# Changes to a minibinder against an archaeal riboflavin kinase

The target is riboflavin kinase from a Nitrososphaerota archaeon.

Target sequence: MSVSSAGILLNPVRKIVDKVIVAPPFLSRQGRPPDMKKGSCTFHGTVFAGSGRGGYYVGHPEYVKRFKELLGYAPFPGTLNVKLGTEEDIRQRKRLRLRGEGLRIEESHVAGERFSSVNCFKGRLEDQAIALLIVAITDYDDSVLELISPVYLRQKLHLKDGSAVSPMIEYYSR

Starting binder sequence: MTEREKLEKILKAILDFLEEEAEKHGGPPDIQELIRKTNRIYLAYRGMSPAEVRRTLELMREAYRVLKKIFLG

Co-folded model of the target and the binder:
């Protein structure tokens, strides 16, 4: 298990927490609605062109399989990237990263390739279904939303670089 | 305080501690994963049986002690 920070080892703490999560009483509650608050937030930002690497991973069969299970659709193999313009929105995006409970894809290794864990939050952009992806290992900071959809959002909504968008994201939290 | 109230309190303390450490270190994946797992417990503790609450409380106290030792020395 890799350590994300030099000289910091969290394995002992993780092992203790896992004793709760893998215990039969806790596991038997999987699939029940959790006792948590549902919330929503609307972000405001502008569309920009990303590197294109998100499309490769979003369209990869390993992720597509999990997206179908979790979201009910195979996404268009690309992301809509949105740059947030206010500190309030950036703080909310950061709060989703640190404390949000979404639909989770665990890290995996297939054929020697590593597939990072992803936390998915369902939402809407205008009349289109979307999901916000928060990936554990990413080049983007908390000022960026990476959105997926069953449709090509740029084409469907006539978006281009600089277009203003207001995606609404649903989440669960304490 | 009841044991369930004590469990809520220590889960909040662990999450607040981890959030602060994540902020200091740029949100490394190890800390993020631990936040996520602890938050699952925090969202579920109200449905635990009394025996499960007691066991979980003991485990969270141990986790917090070790966590503080790692980051605070």

All the structures and binding effects described here are computed, and none has been measured.

1. The M60I+I70S candidate is predicted to show reduced binding to the target. In the starting design, our first reference, both residues lie on binder helix 3, with M60 against target V17 and I70 against target L9. The candidate cannot be placed reliably, so its contacts are unknown. Serine gives up a greasy surface and isoleucine is shorter and stiffer than methionine, so either could spoil the fit to these hydrophobic residues.

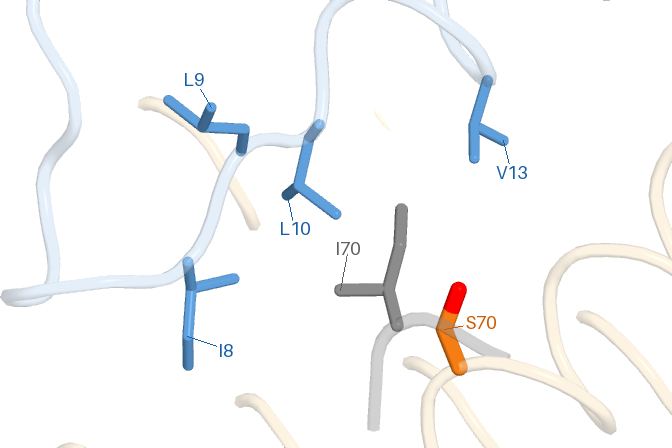
I70S near target L9, L10 and V13, overlaid on the reference pose, with the old side chain in gray, the new one in orange and target residues in blue. Dashes in these pictures mark polar contacts in a single prediction; the discussion ignores those that don't recur across predictions.

2. Here is how R40G+I41T comes out: the model has it binding worse. On binder helix 2, R40 rests against target F26, and I41 sits among target V20, I21 and F26. No trustworthy pose emerges for the candidate. Glycine removes a side chain and tends to destabilize a helix, while threonine puts a hydroxyl into a nonpolar patch. Either could account for the loss.

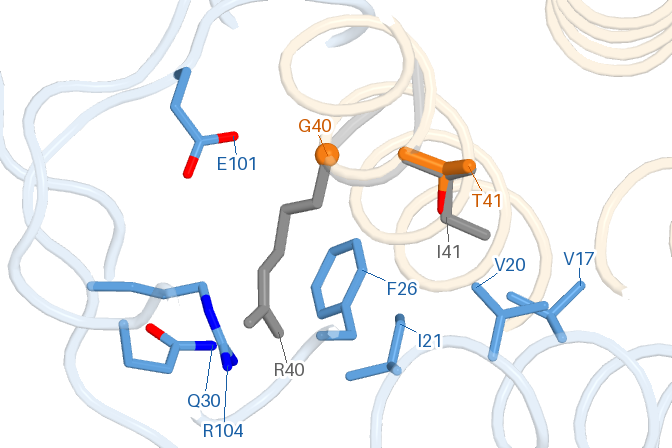
R40G+I41T overlaid on the reference pose, near target V20, I21 and F26.

3. L15M+D16S is probably indistinguishable from the reference in predicted binding. On binder helix 1, residue 15 only grazes target R99, whether it is leucine or methionine. D16 forms a salt bridge with R99 that serine cannot keep, and elsewhere binder H25 picks up target V3. The bridge seems dispensable, perhaps because binder E19 also pairs with R99 in the reference. Neither change is kept.

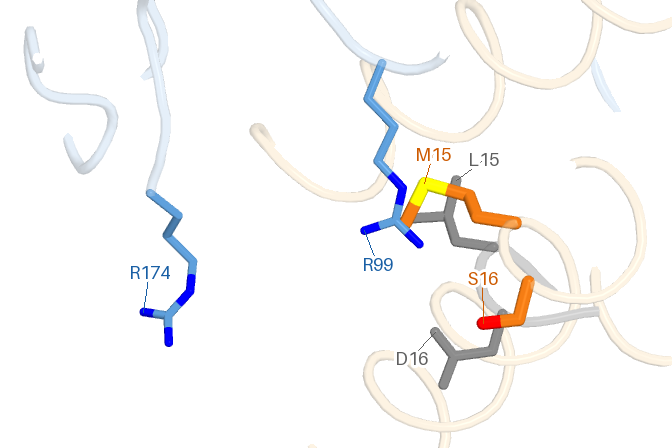
L15M+D16S beside target R99 and R174.

4. The R55K candidate shows unchanged binding in the prediction. R55, on binder helix 3, just brushes target K19, and the lysine finds no lasting partner. Swapping one positive side chain for another at the margin of the interface appears to matter little, and the reference stays.

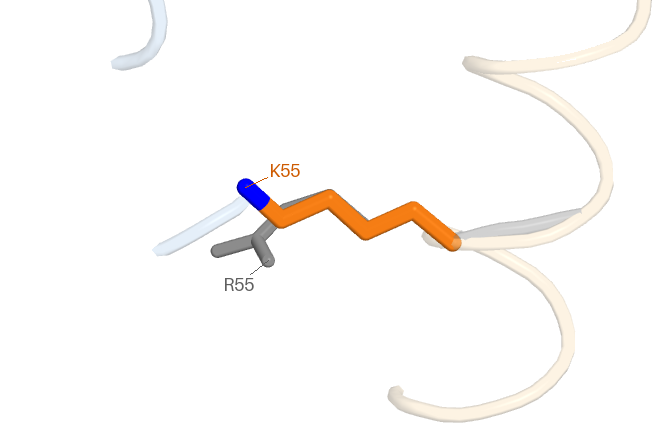
R55K, with the earlier binder overlaid on the new pose and no target residue near enough to draw.

5. With D30L, the upshot is weaker predicted binding. D30, early in binder helix 2, forms a salt bridge with target R14, and leucine has no charge to offer it. The candidate's placement is too uncertain to read. Losing the ion pair is one plausible cause, though an aspartate near the start of a helix can also stabilize the binder itself.

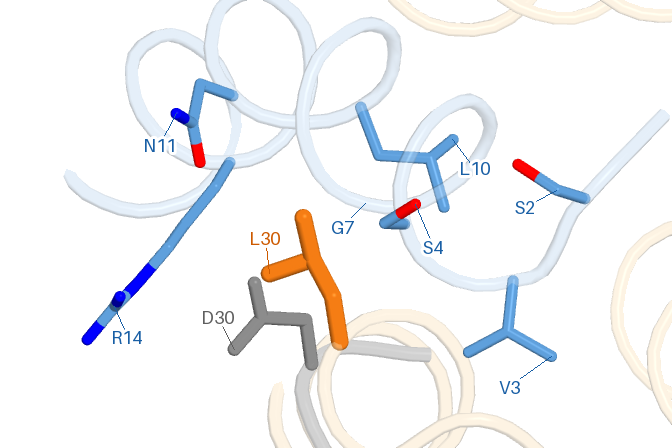
D30L with target G7, L10, N11 and R14 around it.

6. L34F+E52S is likely looser than the reference, by the calculation. L34 on binder helix 2 lies against target V13 and R14, while E52 on helix 3 pairs with target R29. The model does not settle on a pose. A phenyl ring may be too bulky for the leucine's place, or the lost charge pair may matter, and this candidate cannot separate the two.

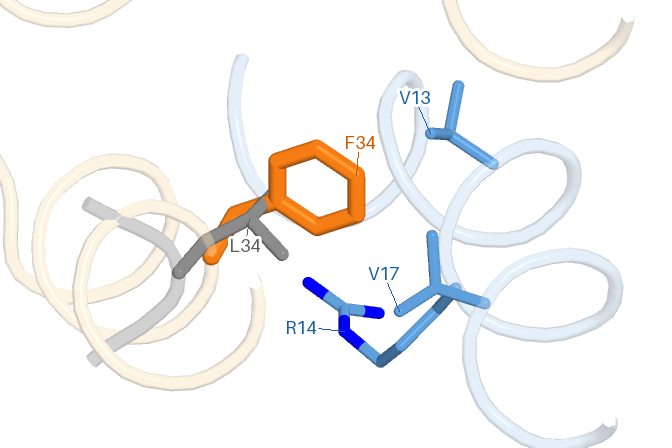
L34F next to target V13, R14 and V17.

7. The H25R candidate is expected to bind the target about as well as the reference. Neither the histidine nor the arginine, at the end of binder helix 1, holds a persistent contact with the target. The added charge apparently has nothing to work on, and the change is dropped.

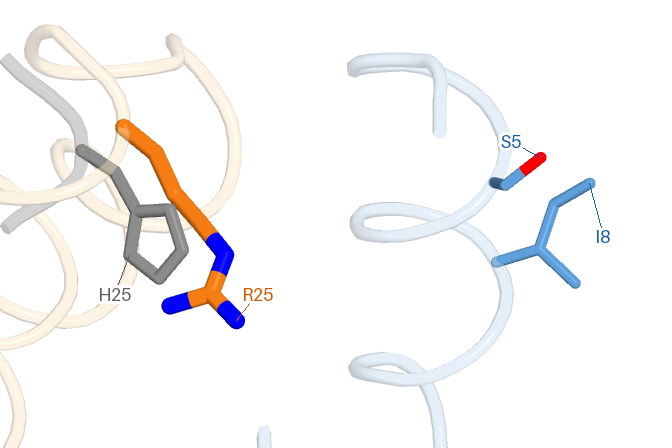
H25R with target S5 and I8 nearby.

8. For Q32E, the verdict is much better predicted binding. Q32 on binder helix 2 only skims target R97, whereas the glutamate forms a salt bridge with it and leans against target L98. The side chains are nearly the same size, so the new charge is the likely cause. The whole pose also shifts. Binder K12 now pairs with target D35 and binder E19 with target R174, although binder E8 comes close to the like charge of D35. The bridges from binder D16 to target R99 and binder E23 to target K94 go, as does E19's contact with L98. Some of the gain may come from this reseating. Q32E becomes the reference.

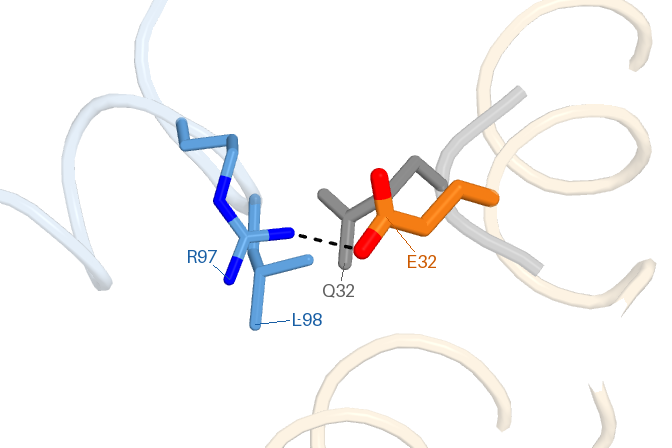
Q32E beside target R97 and L98.

9. A22R+L59V looks far looser than the new reference in the prediction. A22 on binder helix 1 sits against target L98, and L59 on helix 3 nestles among target I16, K19 and V20. There is no dependable pose for the candidate. Arginine would bring bulk and positive charge to an already basic stretch of the target, and valine would shorten a well-surrounded hydrophobic side chain. Both are reasonable suspects.

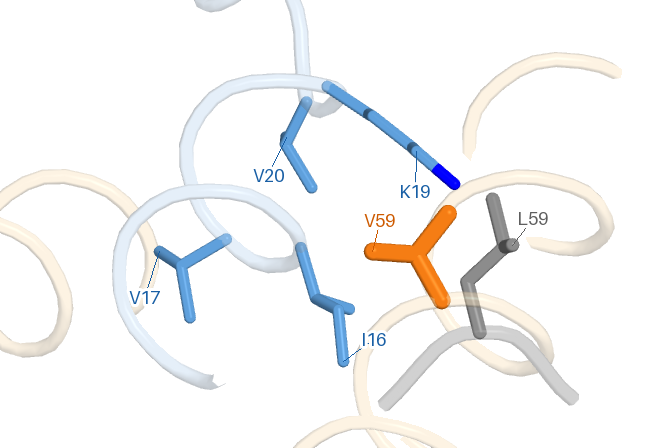
L59V among target I16, V17, K19 and V20.

10. The N39A+M48L candidate shows sharply reduced binding in the model. N39 on binder helix 2 hydrogen bonds to target E101, while M48, in the following loop, is only in glancing contact with target V20 and V22. The candidate's position on the target is unresolved. Alanine cannot make that hydrogen bond, which makes N39A the more obvious explanation, but M48L could also disturb the loop.

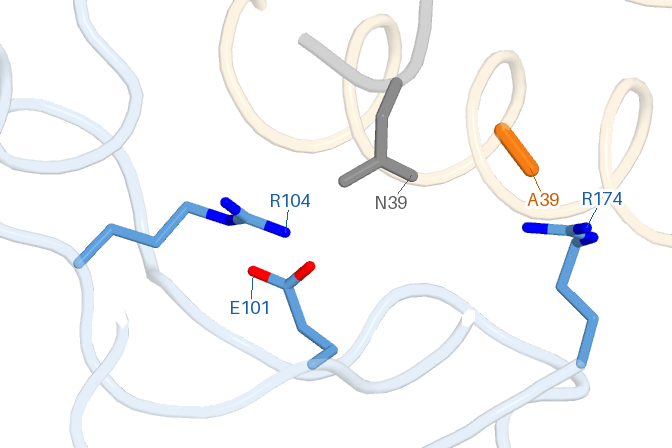
N39A overlaid on the reference pose, near target E101, R104 and R174.

11. The story with L15Q+Y42H is much weaker predicted binding. In the present reference, L15 on binder helix 1 and Y42 on helix 2 both lie against target R174, and Y42 also covers target P33. Glutamine loses its hold, and the smaller histidine keeps R174 but not P33. The pose moves, breaking the salt bridges from binder K12 to target D35 and binder D16 to R174. New contacts with target G7, V17 and L98 do not appear to compensate. I read this as too little nonpolar surface around R174 and P33, with neither change isolated.

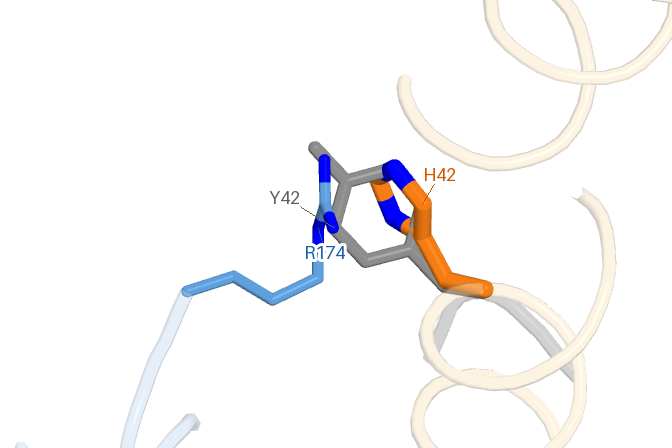
Y42H beside target R174, with the earlier binder overlaid on the new pose.

12. L43Y+V66E probably binds less tightly than the reference, going by the model. On binder helix 2, L43 touches target P33 and E101, and the tyrosine keeps P33 and hydrogen bonds to E101. Binder N39 loses its own bond to E101, so this may be only an exchange. On helix 3, V66 contacts target V13 and I16, but the glutamate retains just I16. A charge against that hydrophobic face is a plausible cost, though the tyrosine may share the blame.

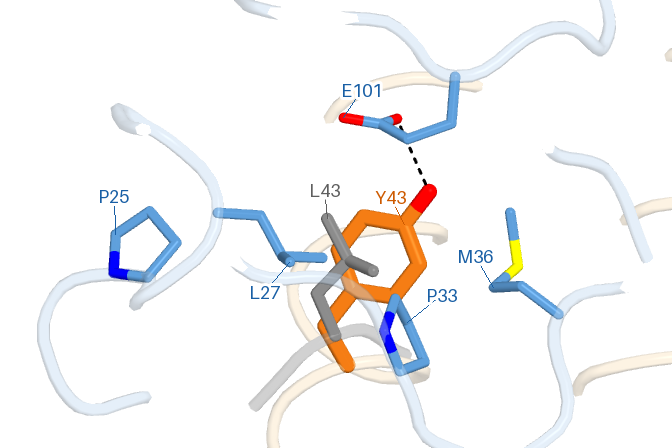
L43Y with target P33, M36 and E101.

13. The E23D candidate is predicted to show greatly reduced binding. E23 on binder helix 1 forms salt bridges with target R95 and R99, hydrogen bonds to the backbone of target K94 and lies against target L98. Aspartate keeps the charge but is one carbon shorter, and manages only a faint contact with R99. Binder A22 also leaves L98, and binder P28 leaves target I8 and L10. A new bridge from binder E32 to K94 does not rescue it. In this pose, reach seems to matter along with charge.

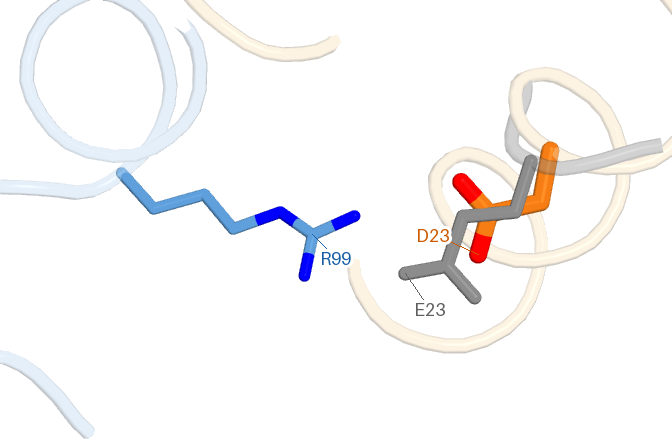
E23D near target R99, with the earlier binder overlaid on the new pose.

14. As for Y42M, the calculation has it binding far worse. The tyrosine on binder helix 2 lies against target P33 and R174, and methionine keeps a stable contact with neither. The binder also loses its links from K12 to target D35, E23 to target K94 and N39 to target E101, while R40 gains target E106 and L43 gains target M36. This single change suggests that hydrophobicity is not enough here, and that a flat ring suits the proline and arginine better than a flexible chain.

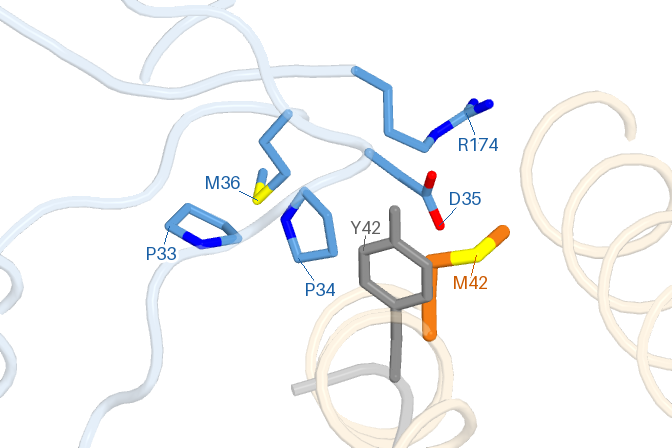
Y42M near target P33, D35, M36 and R174.

15. G27Y+R36E is likely much tighter than the reference in predicted binding. G27, in the loop between binder helices 1 and 2, hardly reaches target S5 and A6, whereas the tyrosine settles against target K94 and L98. R36 on helix 2 only grazes target S117, but the glutamate pairs with target R97 and touches L98. Binder E32 adds a bridge to K94, despite nearing the like charge of target D142, and binder I35 joins the cluster on L98. The binder gives up the contacts of D16 with target R174, A22 with L98 and E23 with the K94 backbone. Covering the leucine and answering the basic residues around it could both help, and the credit cannot be divided. Both changes join Q32E in the reference.

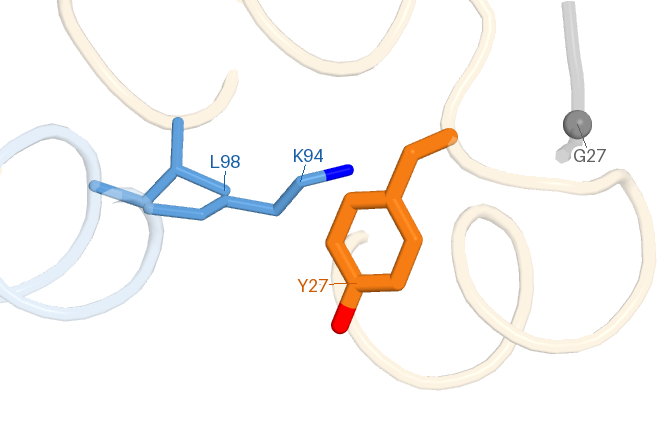
G27Y beside target K94 and L98, with the earlier binder overlaid on the new pose.

16. The Y42M candidate, made on this new reference, shows much reduced binding in the prediction. Here the tyrosine hydrogen bonds to target D35 as well as lying against target P33 and R174, and methionine holds none of them. Binder L15 and E19 also let go of R174, and binder N39 moves its backbone hydrogen bond from target G100 to R99. Seeing the loss in two backgrounds strengthens the inference that Y42 anchors this side of the interface.

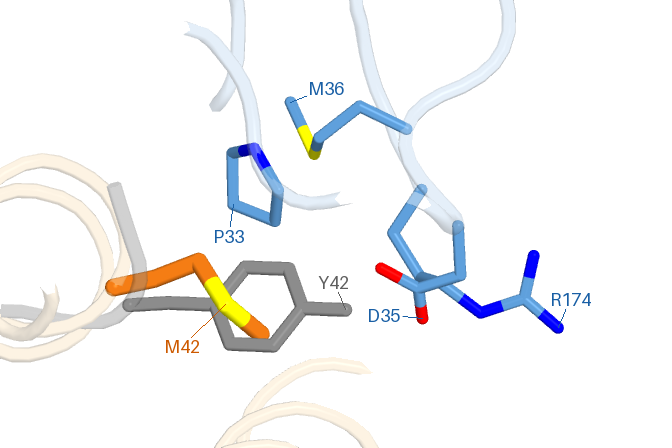
Y42M with target P33, D35, M36 and R174.

The best design overall is G27Y+Q32E+R36E, which has a confidently modelled interface and is predicted to bind far better than the start.

Final binder sequence: MTEREKLEKILKAILDFLEEEAEKHGYPPDIEELIEKTNRIYLAYRGMSPAEVRRTLELMREAYRVLKKIFLG

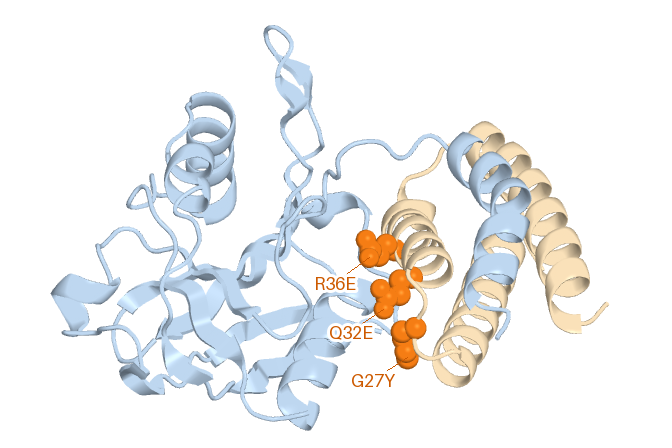
The final complex, with the target in pale blue, the binder in pale orange and the side chains that differ from the start as orange spheres.

Against this target, the predictions favor acidic side chains facing K94 and R97, with nonpolar cover over the neighboring L98. Binder E32, E36, Y27 and I35 supply this, and only E32 is shown to help by itself. They also favor tyrosine at binder position 42, against target P33, D35 and R174, with binder K12, L15 and E19 alongside and a hydrogen-bonding N39 near target G100.

The target's hydrophobic stretch of L9, L10, V13, I16, V17 and V20 is met by binder L34, I41, L59, M60, V66, I70 and F71. The predictions favor leaving these nonpolar and at their present size, although the evidence comes from paired changes and F71 is untested. Binder D30 and E23 are also best retained, with the caveat that their earlier salt bridges do not appear in the final interface.

The things to avoid, by these calculations, are trading away the ring at 42, shortening an acid that reaches into the target's basic patch, and putting polar or charged groups against its hydrophobic stretch. The modest changes at binder positions 15, 16, 25 and 55 make little predicted difference in the starting design, but that tolerance may not survive a shift in pose.